# Substitutions in an antibody Fv modelled against a terminase small subunit

A histidine, the only ring-bearing side chain in the site, marked a helical surface on the terminase small subunit of Caudoviricetes. The sequence used may represent one domain of the protein. All structures and outcomes described here were computed, and none came from an assay.

Target sequence: MSEVERQLKALDAQLDASRVHVSLRDAVLRLQKNRDFIKVINEQFLVHECARYVHCSADPALDPASRADALAIAQAAGHLKRFLSVMVTMGNHAESQIPDIEREKDDIRSQEADD

Starting Fv: VH: QVQLPESGPRLVKPSETLSLTCSVSGESSDYITEKWTWIRQHPGKGLEWIGNILNKIVTIYSPSLKTRLTISIDTSKNQFYLRLNSATAADTAVYYCAREVLIVSGDVPLIPDEHVWGQGTTVTVSS VL: DIVMTQSPLSLPVTPGEPASISCRSSQSLLGSDGNNELDWYLQKPGQSPQLLIYLASNRASGVPDRFSGSGSGTYFTLKISRVEAEDVGVYYCMQDRRLRNTFGQGTKVEIK

Residues were numbered sequentially along each chain, without an antibody numbering scheme. Each variant was made from the best design so far, termed the reference, and compared with it.

In the starting model, heavy-chain CDR-H2 lay across target Gln7, Ala10, Leu11 and Gln14. CDR-H3 followed the helix from target Arg82 to His93, CDR-L1 met target Asn92 and Ser96, and CDR-L3 faced target Asp100, Ile101, Arg103 and Glu104.

1. Light-chain Ser32Ala, Asp33Pro and Glu37Gln, all in CDR-L1, together underperformed the reference by a wide margin in silico. Asp33 had packed against target Asn92 and Ser96, while Ser32 grazed target Glu95 and Ser96, and Glu37 grazed target Ser96. The variant could not be placed on the target with confidence. Proline removes a carboxylate and restricts the backbone, which may have disturbed the loop, but its effect could not be separated from the others.

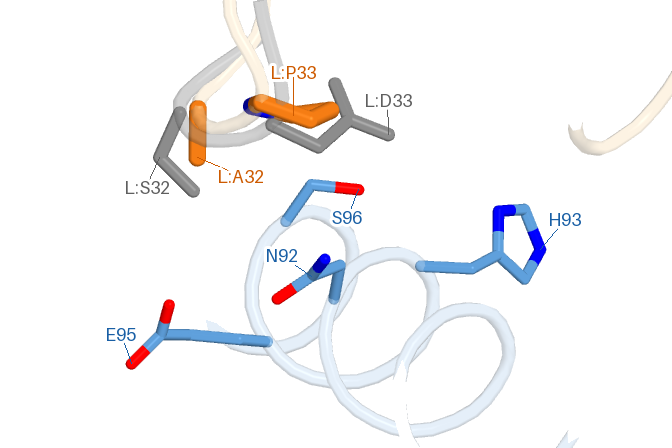
Light-chain Asp33Pro and Ser32Ala near target Asn92, His93, Glu95 and Ser96, with old side chains in gray, new ones in orange and target residues in blue. Here and below, any dashes link polar atoms that lie close in one sampled model; some don't hold up in repeat predictions, and the text doesn't count them.

2. Heavy-chain Val108Ala, in CDR-H3, performed about as well as the reference in silico. The valine had no persistent target contact, and the alanine only brushed target Thr89. Elsewhere, light-chain Arg100 gained packing on target Glu104, and light-chain Arg97 lost its hydrogen bond to the backbone of target Ser96. Trimming a largely unengaged side chain appeared to matter little, and the starting design was retained.

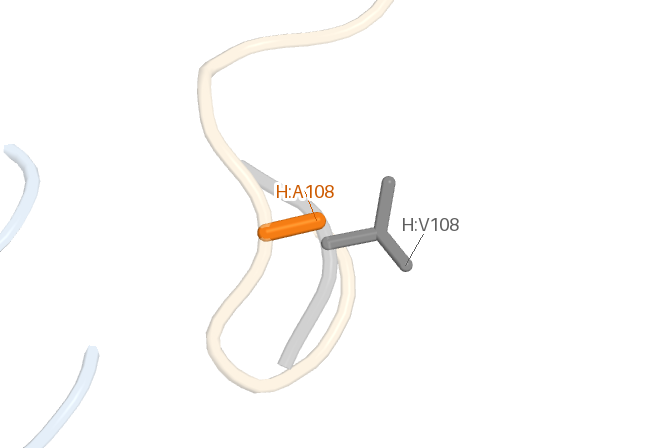
Heavy-chain Val108Ala, with no target residue near enough to be drawn.

3. The variant combining heavy-chain Val58Trp (CDR-H2) with light-chain Asp33Ala (CDR-L1) and Leu99Tyr (CDR-L3) severely underperformed in silico. Val58 had rested on target Ala10, Leu11 and Gln14, Asp33 on target Asn92 and Ser96, and Leu99 on target Asp100, Ile101 and Glu104. No reliable complex was obtained. The aromatic rings may have crowded sites fitted to smaller aliphatic residues, although the loss of the aspartate could have been enough by itself.

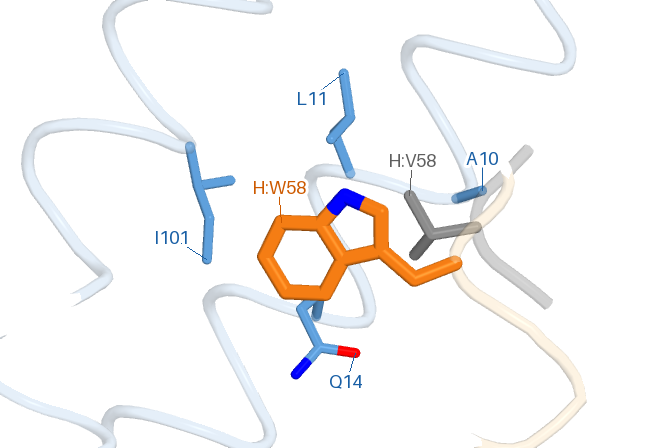
Heavy-chain Val58Trp laid onto the earlier design's pose, beside target Ala10, Leu11, Gln14 and Ile101.

4. With heavy-chain Gly106Pro (CDR-H3) and light-chain Arg97Lys (CDR-L3), the Fv outperformed the reference in silico. Gly106 had only skimmed target Arg82 and Ser85, whereas the proline packed against Arg82. Lys97 exchanged the arginine's hydrogen bond to the target Ser96 backbone for a salt bridge with target Asp100. Light-chain Ser32 and Arg100 gained packing on target Ser96 and Glu104, respectively, while heavy-chain Val104 lost its backbone hydrogen bond to target Arg82. A stiffer loop and better charge pairing were both plausible contributors. Neither was tested alone, and the pair entered the new reference.

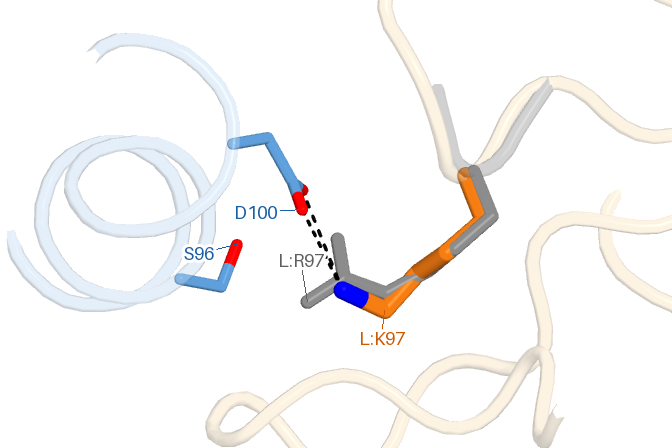
Light-chain Arg97Lys with target Ser96 and Asp100.

5. Heavy-chain Ile60Lys (CDR-H2), paired with light-chain Glu37Pro (CDR-L1), underperformed markedly in silico. Ile60 had packed on target Glu104, and Glu37 had lain at the edge of target His93. Lysine might have been expected to suit the nearby acidic residues, yet the variant's placement was uncertain. Loss of the isoleucine's nonpolar packing or distortion of CDR-L1 by proline could have been responsible.

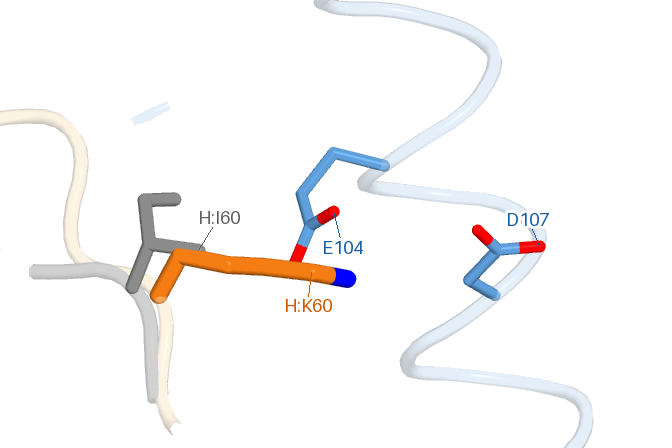
Heavy-chain Ile60Lys laid onto the earlier design's pose, near target Glu104 and Asp107.

6. Heavy-chain Ile57Phe and Tyr61Leu (CDR-H2), combined with light-chain Glu37Asp, also underperformed heavily in silico. Tyr61 had packed against target Glu3 and hydrogen-bonded to it; leucine, which lacks the hydroxyl, merely grazed target Gln7. Ile57 had brushed target Ala10 and Ala13, and the phenylalanine brushed only Ala10. The shorter acid at position 37 traded a marginal contact with target His93 for one with target Gln97. The loss at Glu3 was the clearest change, but it could not be assigned sole responsibility.

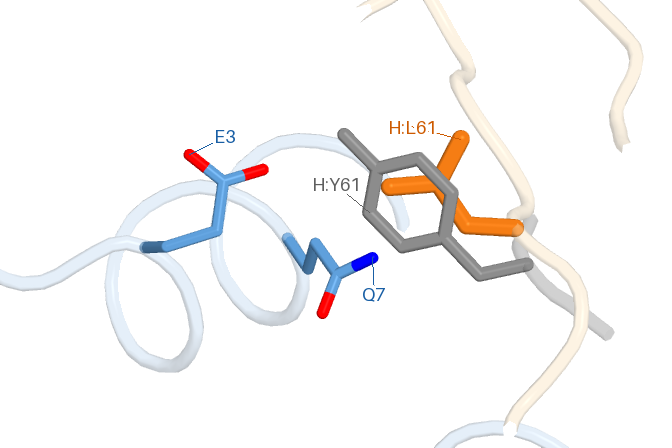
Heavy-chain Tyr61Leu with target Glu3 and Gln7.

7. Light-chain Glu37Tyr alone outperformed the reference in silico. Whereas the glutamate had scarcely reached target His93, the tyrosine both packed against it and formed a hydrogen bond with it. An aromatic ring carrying a hydroxyl suits imidazole, which offers a flat face and polar nitrogens, and this match probably explained the predicted gain. Tyr37 was carried forward.

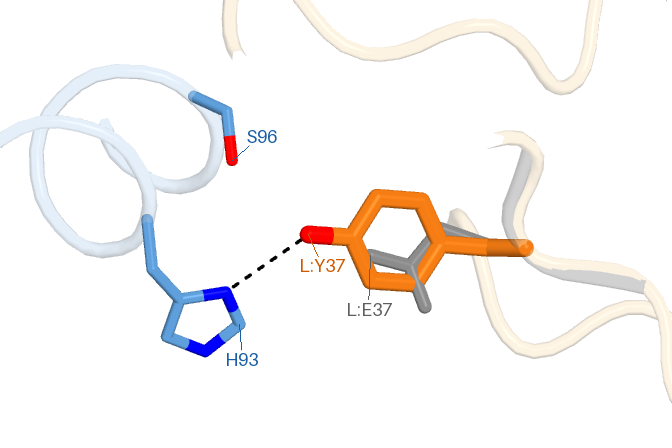
Light-chain Glu37Tyr with target His93 and Ser96.

8. Heavy-chain Lys56Phe, in CDR-H2, underperformed in silico. Neither the lysine nor the phenylalanine held a steady contact with the target, and heavy-chain Tyr61 lost its hydrogen bond to target Glu3. In this setting the substitution seemed to unsettle the loop without providing any packing in return.

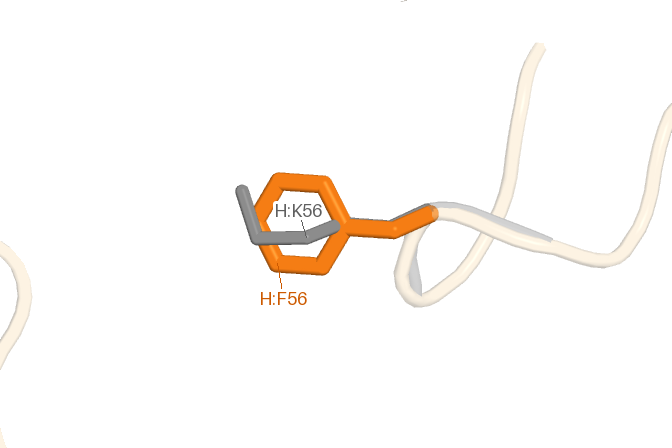
Heavy-chain Lys56Phe, with no target residue within drawing range.

9. The variant carrying heavy-chain Ser105Gly, in CDR-H3, outperformed the reference in silico. The serine had made no lasting target contact, but the glycine backbone hydrogen-bonded to target Arg82. Heavy-chain Val108 also came to pack on target Ser85 and formed a backbone hydrogen bond to target Thr89, while heavy-chain Pro109 lost its packing on Thr89. Glycine permits backbone angles unfavorable to other residues and may have let the loop settle along the helix. This variant became the reference.

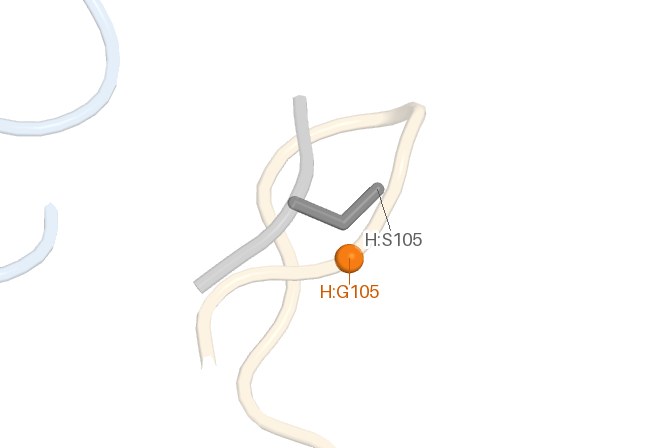
Heavy-chain Ser105Gly, shown without target residues because none was close enough to draw.

10. On its own, light-chain Asp33Ala greatly underperformed in silico. The aspartate had packed against target Asn92, His93 and Ser96, and without it no dependable binding arrangement was predicted. Alanine probably left this polar patch underfilled or failed to support the shape of CDR-L1. The result suggested that the same substitution could have accounted for the outcome of variant 3.

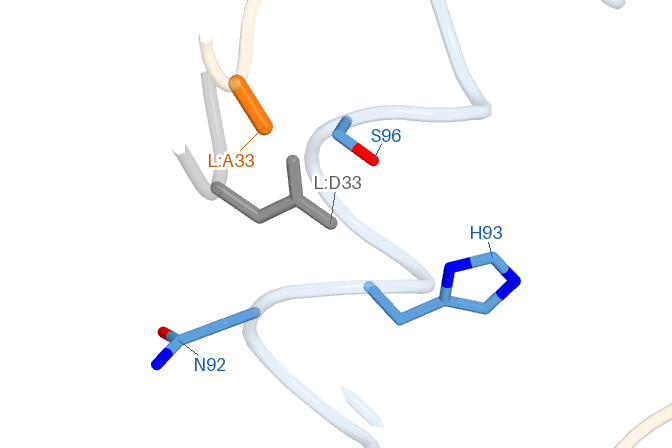
Light-chain Asp33Ala with target Asn92, His93 and Ser96.

11. Light-chain Leu99Ile, in CDR-L3, underperformed the reference sharply in silico. The leucine had packed on target Ile101 and Glu104, whereas the isoleucine variant gave no trustworthy model of the complex. The two residues are equal in size and similarly nonpolar, but isoleucine branches closer to the backbone. The position therefore appeared sensitive to side-chain shape.

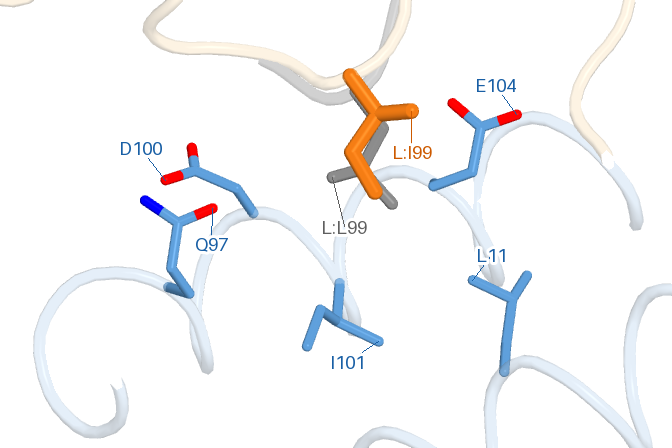
Light-chain Leu99Ile laid onto the earlier design's pose, among target Leu11, Gln97, Asp100, Ile101 and Glu104.

12. A large underperformance in silico followed light-chain Asp33Tyr. The aspartate's packing on target Asn92, His93 and Ser96 again gave way to an uncertain placement of the Fv. Variants with proline, alanine or tyrosine here had all fared badly, the last two also as single substitutions. This pattern suggested a need for a compact polar residue, although the contacts did not show whether the charge itself mattered.

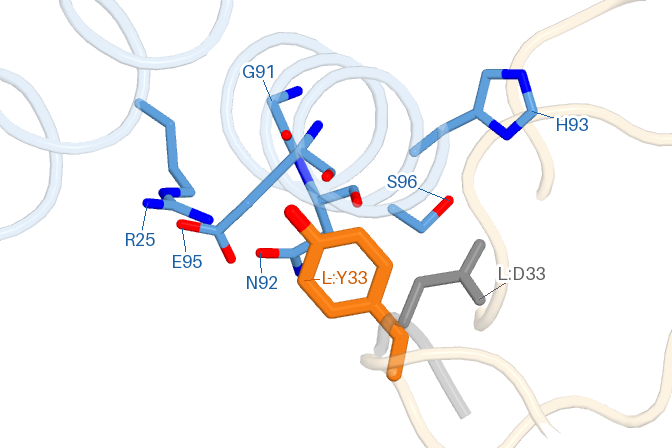
Light-chain Asp33Tyr laid onto the earlier design's pose, near target Arg25, Gly91, Asn92, His93, Glu95 and Ser96.

13. Heavy-chain Ile57Gly (CDR-H2) with Val108Ala (CDR-H3) roughly matched the reference in silico. Position 57 remained peripheral, its light contact shifting from target Ala10 and Ala13 to Arg6 and Ala10. Ala108 preserved the valine's packing on target Ser85 and its backbone hydrogen bond to target Thr89, consistent with a role that needed little side chain. Heavy-chain Leu110 gained packing on target Thr89, and heavy-chain framework Lys66 lost its hydrogen bond to target Gln111. Neither substitution was kept.

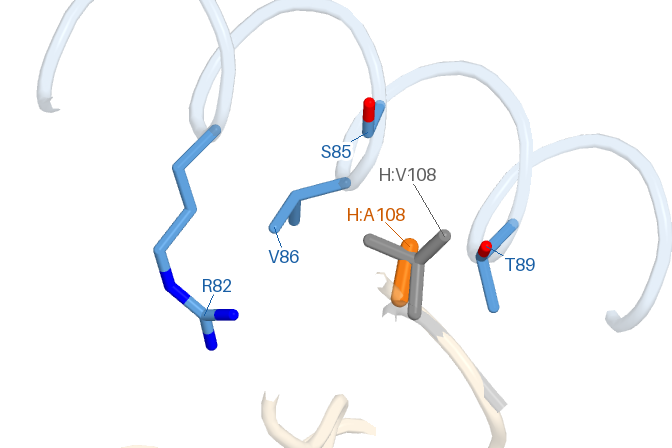
Heavy-chain Val108Ala with target Arg82, Ser85, Val86 and Thr89.

14. Combining heavy-chain Lys56Phe and Ile57Gly in CDR-H2 gave a variant that underperformed in silico. Unlike the unengaged lysine, Phe56 packed on target Ala13, Gln14 and Ala17. Gly57 replaced the isoleucine's slight contacts with a backbone hydrogen bond to target Arg6. However, heavy-chain Asn55 lost its hydrogen bond to target Gln14, and heavy-chain Tyr61 lost both its bond to and packing on target Glu3. The new contacts apparently did not offset these losses.

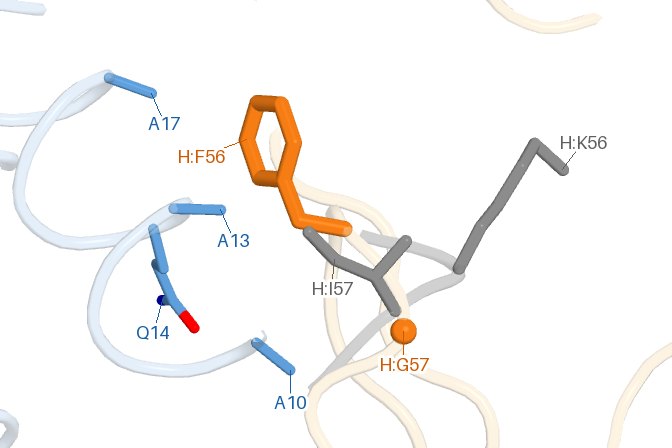
Heavy-chain Lys56Phe and Ile57Gly, with the old binder laid onto the new pose, beside target Ala10, Ala13, Gln14 and Ala17.

15. Heavy-chain Leu54Asn and Lys56Phe (CDR-H2), together with Pro109Gln (CDR-H3), outperformed the reference in silico. None of the replaced residues had been in steady contact with the target, and Gln109 remained unengaged. Phe56 again covered target Ala13, Gln14 and Ala17, where the small alanines leave room for a ring. The contacts of heavy-chain Asn55 with target Gln14 and of Tyr61 with target Glu3 were again lost, but Asn54 now hydrogen-bonded to Gln14. The heavy-chain Ile57 backbone also bonded to target Arg6, and heavy-chain Thr59 gained hydrogen bonds to target Arg6 and Gln7. This polar network may have made the phenylalanine worthwhile, although no substitution could be credited individually. All three were kept.

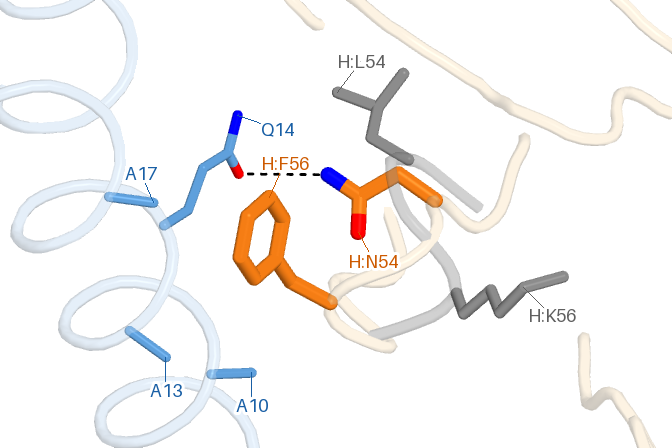
Heavy-chain Lys56Phe and Leu54Asn, with the old binder laid onto the new pose, beside target Ala10, Ala13, Gln14 and Ala17.

Variant 15 was the best design overall, far outperforming the starting Fv in silico with a confidently predicted interface. It carried heavy-chain Leu54Asn, Lys56Phe, Ser105Gly, Gly106Pro and Pro109Gln, and light-chain Glu37Tyr and Arg97Lys.

Final Fv: VH: QVQLPESGPRLVKPSETLSLTCSVSGESSDYITEKWTWIRQHPGKGLEWIGNINNFIVTIYSPSLKTRLTISIDTSKNQFYLRLNSATAADTAVYYCAREVLIVGPDVQLIPDEHVWGQGTTVTVSS VL: DIVMTQSPLSLPVTPGEPASISCRSSQSLLGSDGNNYLDWYLQKPGQSPQLLIYLASNRASGVPDRFSGSGSGTYFTLKISRVEAEDVGVYYCMQDKRLRNTFGQGTKVEIK

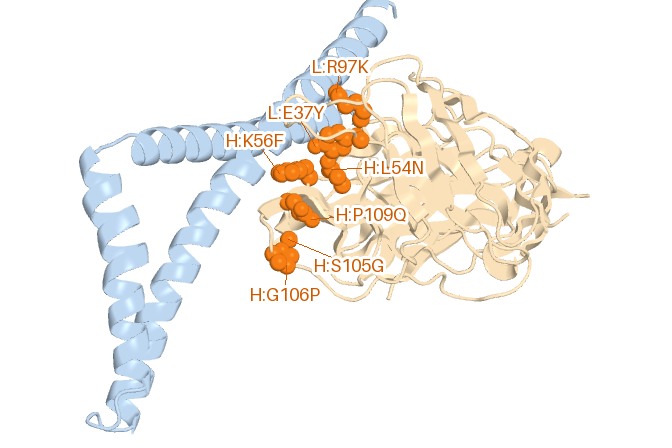
The whole final complex, with the target in pale blue, the binder in pale orange and side chains that differ from the start as orange spheres.

Around target Asn92, His93 and Ser96, the predictions favored aspartate at light-chain 33 and a hydrogen-bonding aromatic, tyrosine, at light-chain 37. At target Asp100 and Glu104, they favored basic residues at light-chain 97, 98 and 100, with leucine at 99. Along target Arg82 to Thr89, the preferred CDR-H3 offered backbone hydrogen bonds, with glycine at heavy-chain 105 beside proline at 106 and small aliphatic residues at 104 and 108. On the target's N-terminal helix, the best model retained heavy-chain Val58 against Ala10 and Leu11, and used heavy-chain Asn54 and Thr59 as polar partners for Gln14, Arg6 and Gln7.

The predictions argued against replacing light-chain Asp33 or Leu99, even conservatively in the case of the leucine. Bulk at heavy-chain 58, charge at heavy-chain 60 and proline in CDR-L1 appeared only in poorly performing combinations and remained suspect. Heavy-chain Phe56 was favored only alongside Asn54 and Gln109, suggesting that added nonpolar packing on this target should preserve a hydrogen-bond partner for Gln14.